# Reading a minibinder interface on a HEAT repeat protein

A histidine, able both to stack and to hydrogen-bond, stands beside a stretch of hydrophobic helical surface on our target, a HEAT repeat domain-containing protein from Bacteria candidate phyla.

Target sequence: MTPLPQLGRDEFVDVVVQVAERDPSIARILLEICGLDGAVRASALDLIGAHLRIHAPAGDVLDCVAALKHDEVARRIAERLGPA

Starting binder, 93 residues: NLLAGFSESEQPLIEELIVAFGLLEGVLTLRRMLARGPASDEELDKAFQNVIKRFEARQGKKLARQLRRIYRKNKKQIHKEARDIVKLMRARQ

Backbone model:
């Protein structure tokens, strides 16, 4: 049985959507990354995480960035932010 | 104020996420630029610096300093990564 990381997945989507609703530039960025091919999205996010890790951000931030690699998370964010 | 709607305990995480999204904005900007045609490292640097300036106008000097530090320390790798992302996208079309 492989436990899934629970830290912040549902909370992460809610937080990210709240941030994006207040900042259209962030919304556009999220829609762009969430709309990319899954392998391309994962590659971009792995690179972002590596650069963030070197500068020692809290582990929660790295988990949040990694959550965008999940297709389900990306789909939910795009549904919440995109045209209804 | 973007942070005003978040609890005091949430605000440090939100600030770090904003910086992460700024870094992502820069990388995706370079990707779009490279998708249209070749660009030198100098041209990529100018484009990323413009992203940082716009980020500073939206998010303030504190967060912009963090983004600028990350970019300056990793600039060559970030340029290489943006080029690699464009190659990957074209291979998967």
């Amino acid at each position: 049985m492989t436990p899934l990381p629970q830290l912040g997945r549902d909370e992460f989507v809610d937080v990210v959507v709240q941030v994006a609703e207040r900042d259209p530039s962030i919304a556009r960025i999220l829609l762009e990354i969430c709309g990319l091919d899954g392998a391309v999205r994962a590659s971009a996010l792995d690179l972002i995480g590596a650069h963030l890790r070197i500068h020692a951000p809290a582990g929660d931030v790295l988990d949040c960035v990694a959550a965008l690699k999940h297709d389900e998370v990306a789909r939910r964010i795009a549904e919440r932010l995109g045209p209804a | 104020n973007l942070l005003a709607g978040f609890s005091e305990s949430e605000q440090p995480l939100i600030e770090e996420l904003i910086v992460a999204f700024g870094l992502l904005e820069g990388v995706l900007t370079l990707r779009r630029m490279l998708a249209r045609g070749p660009a030198s490292d100098e041209e990529l640097d100018k484009a990323f610096q413009n992203v940082i300036k716009r980020f500073e106008a939206r998010q303030g000097k504190k967060l912009a300093r963090q983004l600028r530090r990350i970019y300056r320390k990793n600039k060559k790798q970030i340029h290489k990564e943006a080029r690699d992302i464009v190659k990957l996208m074209r291979a998967r079309q």

All structures and rankings here are predictions, with no measured affinities behind them. Each design mutates the best design so far.

## The binder's opening loop and helix 1

Problem: What does L2F, in the opening loop, achieve?

Solution: It ranks about the same, so Leu2 stays. Either residue touches target Val19 and makes a backbone hydrogen bond to target Arg22. The ring's extra packing against that arginine brings no evident benefit.

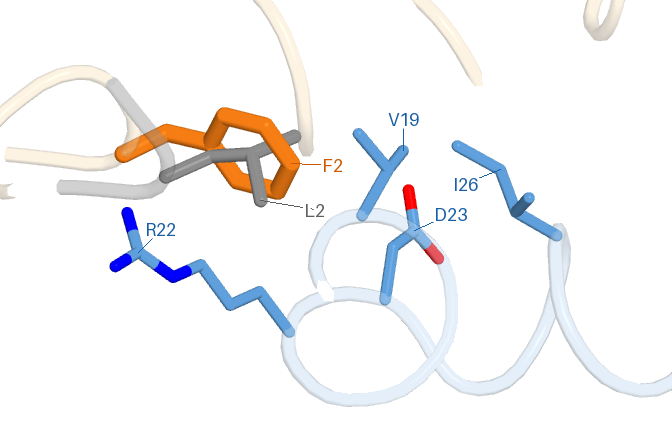
L2F, with the old side chain gray, the new one orange, and target Val19 and Arg22 blue. Only one of the repeated predictions is pictured each time, with dashes for its possible hydrogen bonds; the text follows the consensus of the predictions, so the two can differ.

Problem: What happens when E16G removes a side chain from helix 1?

Solution: The design ranks better, and E16G is carried forward. Glu16 lies against target Pro57 and Val61 and hydrogen-bonds to the target's Ala58 backbone, whereas glycine only grazes Val61. Lost contacts do not explain the gain, though shedding a charge near hydrophobic surface may help.

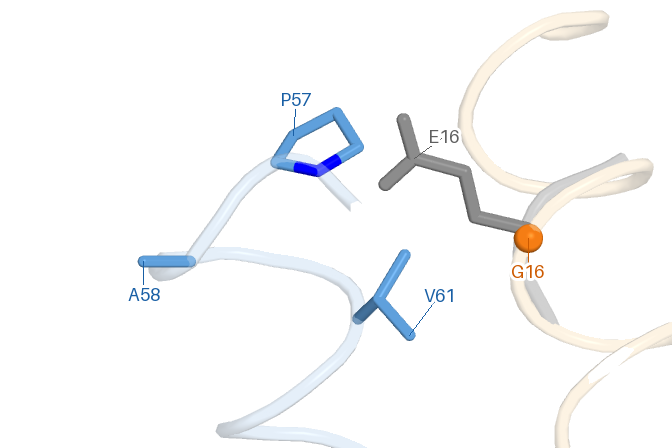
E16G beside target Pro57, Ala58 and Val61.

Problem: How does L13F/N74D/A82V, spanning helices 1 and 3, fare?

Solution: It ranks better, and all three mutations are kept. Leu13 reaches target Asp60 and Val61; Phe13 adds target Leu4, Leu7, Val15 and Cys64. Asp74 preserves the hydrogen bond to target His51, and position 82 still scarcely meets the target. Filling a hydrophobic pocket is the likely benefit, but no mutation is tested alone.

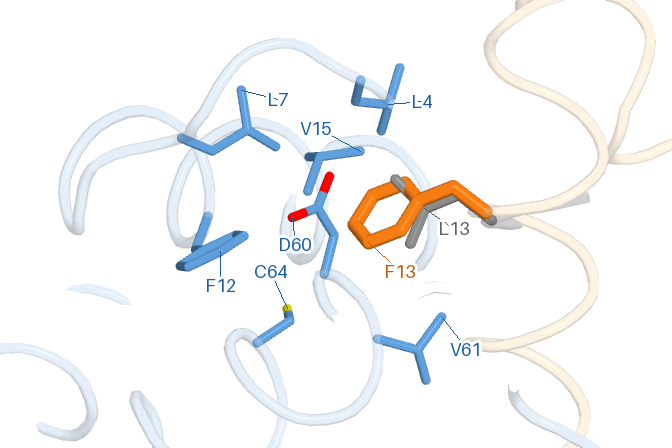
L13F among target Leu4, Leu7, Val15, Val61 and Cys64.

## Around target His51, Glu32 and Asp23

Problem: Where does I70H/D74Y/E81N, all in helix 3, land?

Solution: It ranks far worse. His70 gains a hydrogen bond to target His51, but Tyr74 and Asn81 lose those the two carboxylates make. The histidine may prefer acidic partners, although the three effects cannot be separated.

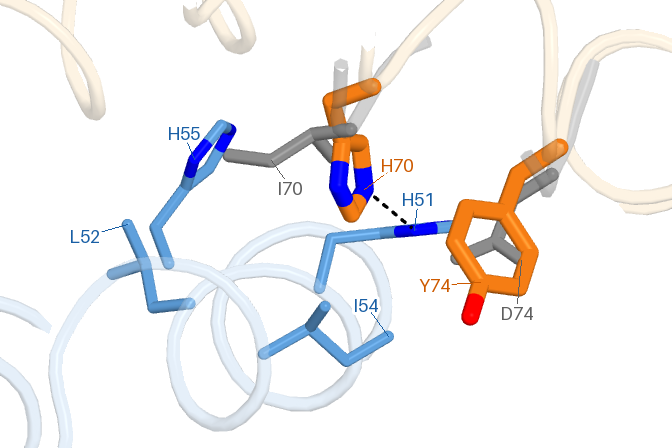
I70H and D74Y near target His51, Ile54 and His55.

Problem: What does a larger side chain in helix 1, L28Y, bring?

Solution: A far worse ranking. Tyrosine keeps leucine's contacts with target Glu32 and Ile33 and adds Ile29, while binder Arg31 loses its salt bridge to Glu32. The bulky ring may unsettle its neighbours.

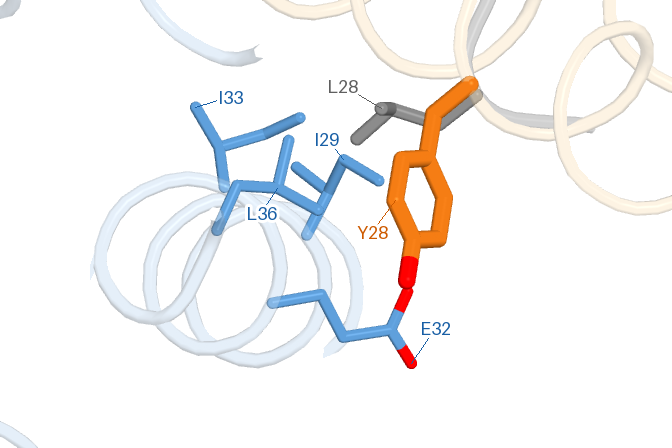
L28Y against target Ile29, Glu32 and Ile33.

Problem: Does adding a charge to helix 2 with Q59K matter?

Solution: The ranking hardly moves, and Gln59 stays. Its hydrogen bond to target Asp23 becomes a salt bridge, and lysine also touches target Ile26. Either polar partner seems adequate.

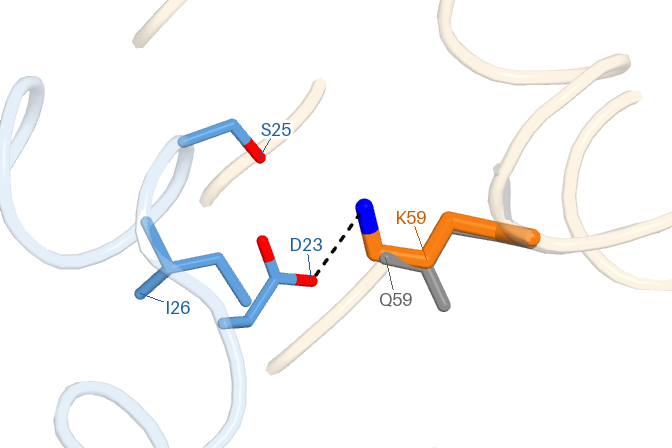
Q59K near target Asp23 and Ile26.

Problem: What follows from V19K/E25P/D74E, in helices 1 and 3?

Solution: This design ranks far worse. Binder position 19 has no lasting target contact either way, and Pro25 still meets target Ile29. Position 74 moves its hydrogen bond from target His51 to His55. That shift may contribute, as may proline, which lacks the backbone hydrogen a helix needs.

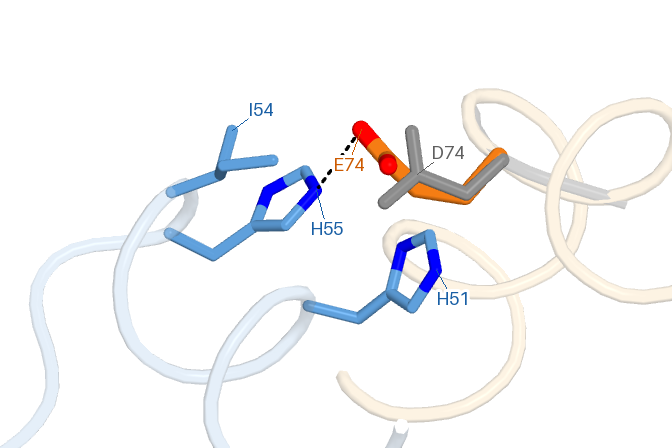
D74E beside target His51 and His55.

Problem: And F13I/E25M/I70N, in the same two helices?

Solution: It ranks far worse, and the binder cannot be placed reliably, so its new contacts are unknown. Losing the pocket-filling Phe13 ring is one suspect, but the residues facing target Ile29 and His55 change too.

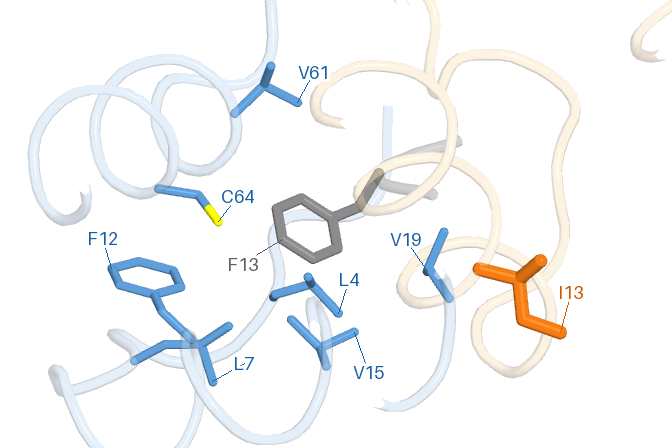
F13I laid onto the earlier design's pose, among target Leu4, Leu7, Val15 and Val61.

## Across the binding face

Problem: How does G5E/R31A/M89Q, spread over the loop and two helices, compare?

Solution: It ranks about level and is not kept. Glu5 forms a salt bridge with target Arg22, Ala31 gives up the one with target Glu32, and Gln89 covers target Val40 as methionine does. The effects may cancel, or each may be small.

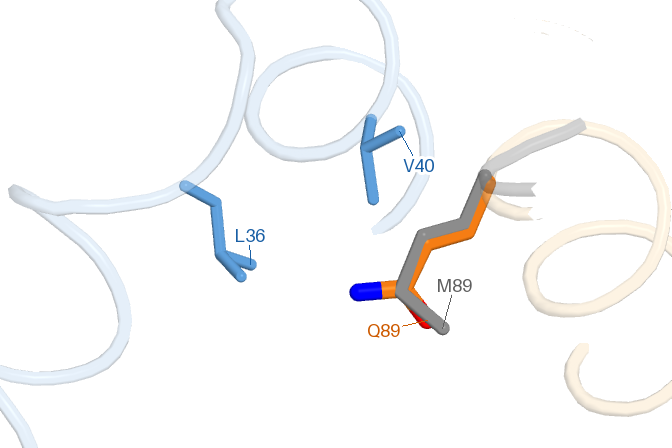
M89Q near target Leu36 and Val40.

Problem: What difference does one hydroxyl, F21Y in helix 1, make?

Solution: The design ranks worse. Phe21 nestles among target Val16, Ile26 and Leu30, and tyrosine loses the Val16 contact. Burying a polar group in this greasy patch is probably costly.

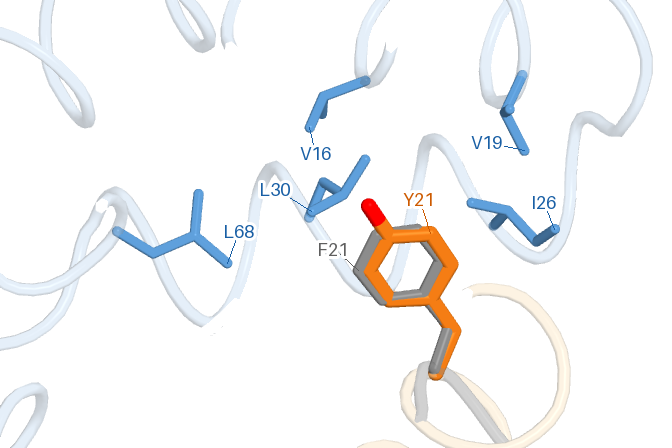
F21Y among target Val16, Ile26 and Leu30.

Problem: What if I78V trims a side chain in helix 3?

Solution: The ranking is essentially unchanged, so Ile78 remains. Valine still rests on target His51. Binder Asp74 loses its hydrogen bond to that histidine, suggesting that this bond alone is dispensable.

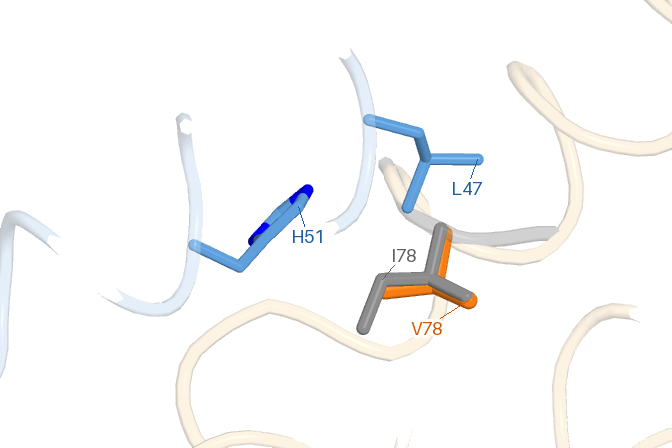
I78V beside target Leu47 and His51.

Problem: How about Q66R, earlier in helix 3?

Solution: It ranks about the same and is set aside. Neither side chain holds a contact with the target, so the new charge has no obvious partner there.

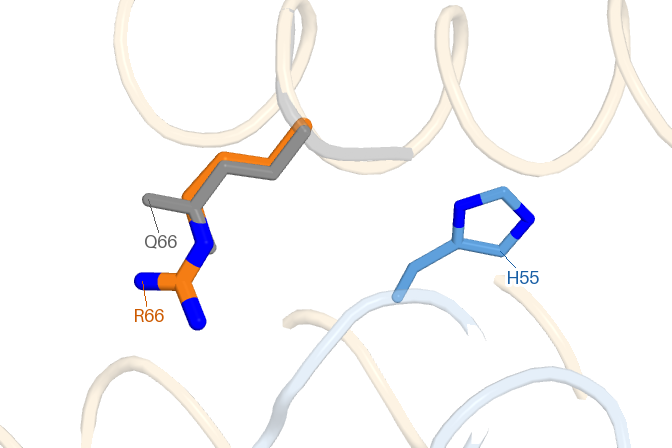
Q66R with target His55.

Problem: How does helix 1 respond to L23Y?

Solution: The mutation ranks worse. Tyrosine retains leucine's contacts with target Ile48 and Leu52 and adds His51, but binder Phe13 parts from target Cys64, and binder Val27 from target Leu47. Extra bulk may displace the helix.

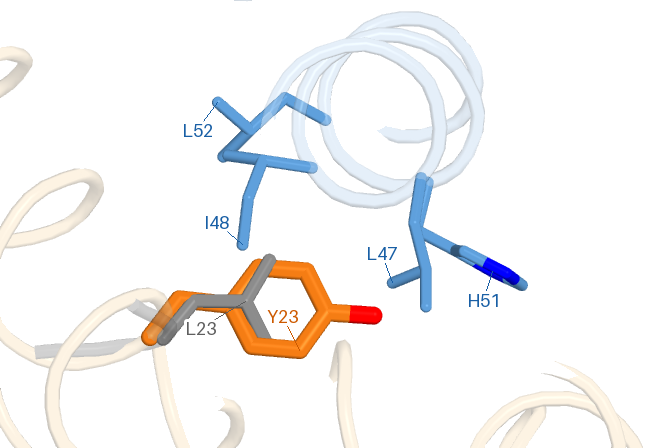
L23Y against target Ile48, His51 and Leu52.

## Helix 1 and the binder's ends

Problem: What comes of E10I/A20W/R92K, in helix 1 and at the end of helix 3?

Solution: It ranks far worse. Position 10 remains peripheral, and Lys92 preserves the salt bridge to target Asp37. Where Ala20 touches target Leu52, tryptophan also reaches target Leu45, Ile48, Val65 and Leu68. Yet binder Phe13, Leu17 and Leu23 all lose packing, as though the ring wedges the helix away.

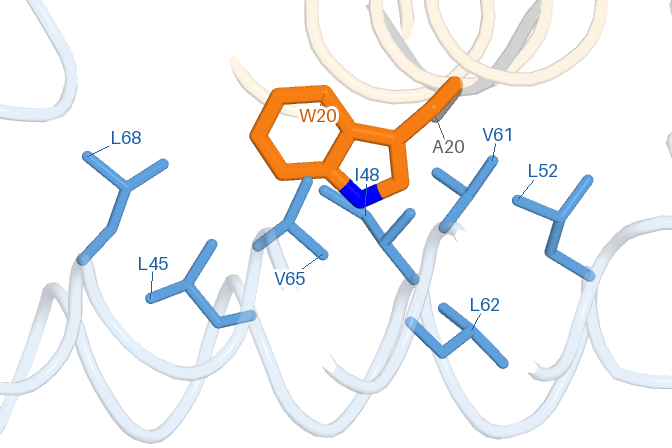
A20W among target Leu45, Ile48, Leu52, Val65 and Leu68.

Problem: What does A20R do on its own?

Solution: Arginine ranks far worse. It extends beyond target Leu52 to Val65, while binder Phe13 loses target Val15 and binder Val27 loses target Ile48. Both large replacements suggest that space is tight, and this one also brings charge onto hydrophobic surface.

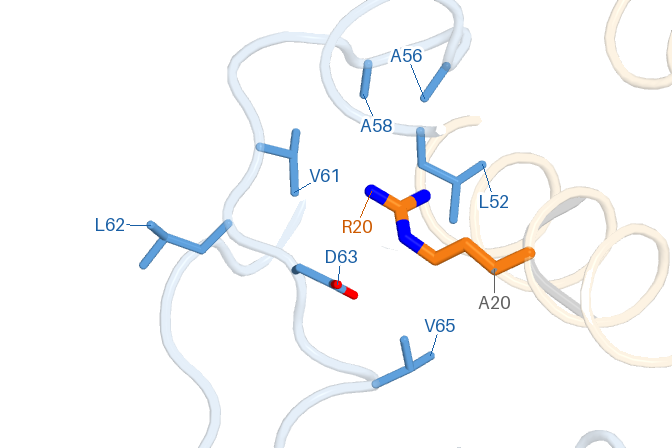
A20R near target Leu52 and Val65.

Problem: Where does G5W, in the opening loop, rank?

Solution: About level, so Gly5 stays. Tryptophan leans on target Arg22, which glycine only brushes, but binder Leu2 loses its backbone hydrogen bond to that residue. This edge appears tolerant.

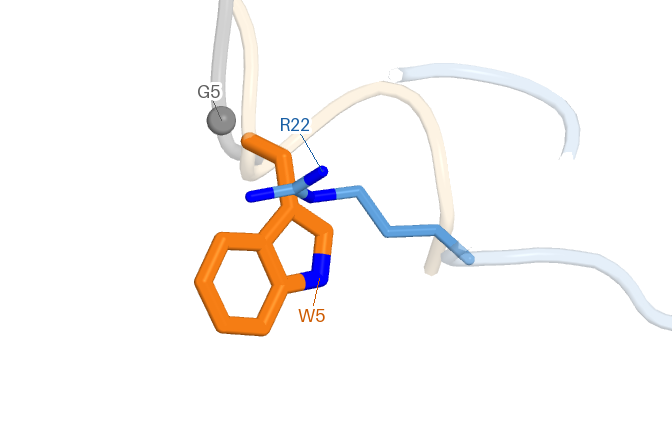
G5W beside target Arg22.

Problem: What is the effect of F13A/L28V/E81P, in helices 1 and 3?

Solution: The combination ranks far worse. Ala13 all but abandons the pocket that phenylalanine fills. Val28 keeps target Glu32 and Ile33 and adds Ile29, while Pro81 loses the hydrogen bond to target His51. An emptied pocket and a strained helix are both plausible causes.

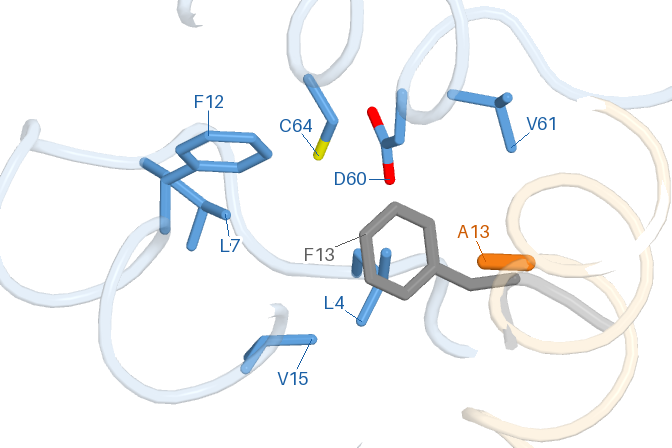
F13A among target Leu4, Leu7, Val15, Val61 and Cys64.

## The whole interface

The best design overall carries L13F/E16G/N74D/A82V. It ranks far better than the start, and its interface is predicted with confidence.

Final sequence: NLLAGFSESEQPFIEGLIVAFGLLEGVLTLRRMLARGPASDEELDKAFQNVIKRFEARQGKKLARQLRRIYRKDKKQIHKEVRDIVKLMRARQ

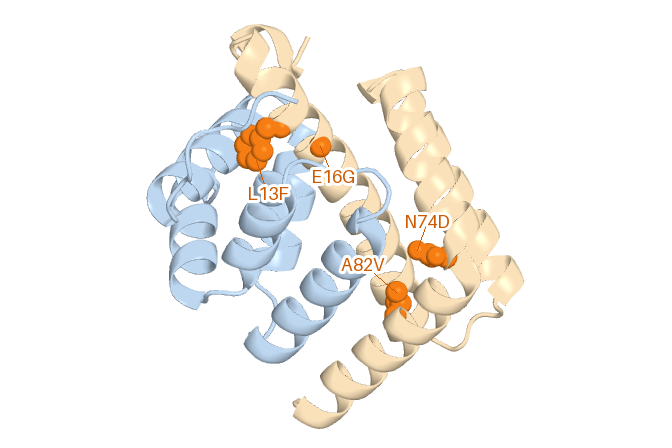
The final complex, with the target pale blue, the binder pale orange, and side chains that differ from the start as orange spheres.

What, then, does this target want? The predictions favor a closely fitted hydrophobic face on binder helix 1: phenylalanine at 13 for the pocket around target Val15 and Cys64, phenylalanine rather than tyrosine at 21, leucines at 23 and 28, and small residues at 16 and 20.

On helix 3, they favor keeping Asp74 and Glu81 beside target His51, although that evidence comes from combined mutations. Binder positions 2, 5, 59, 66 and 78 accept the substitutions tried without improving predicted binding.

The predictions argue against bulk at 20, tyrosine at 21, 23 or 28, and probably proline within the helices. A larger side chain can touch more of the target and still lower the ranking, often while its neighbours lose contact.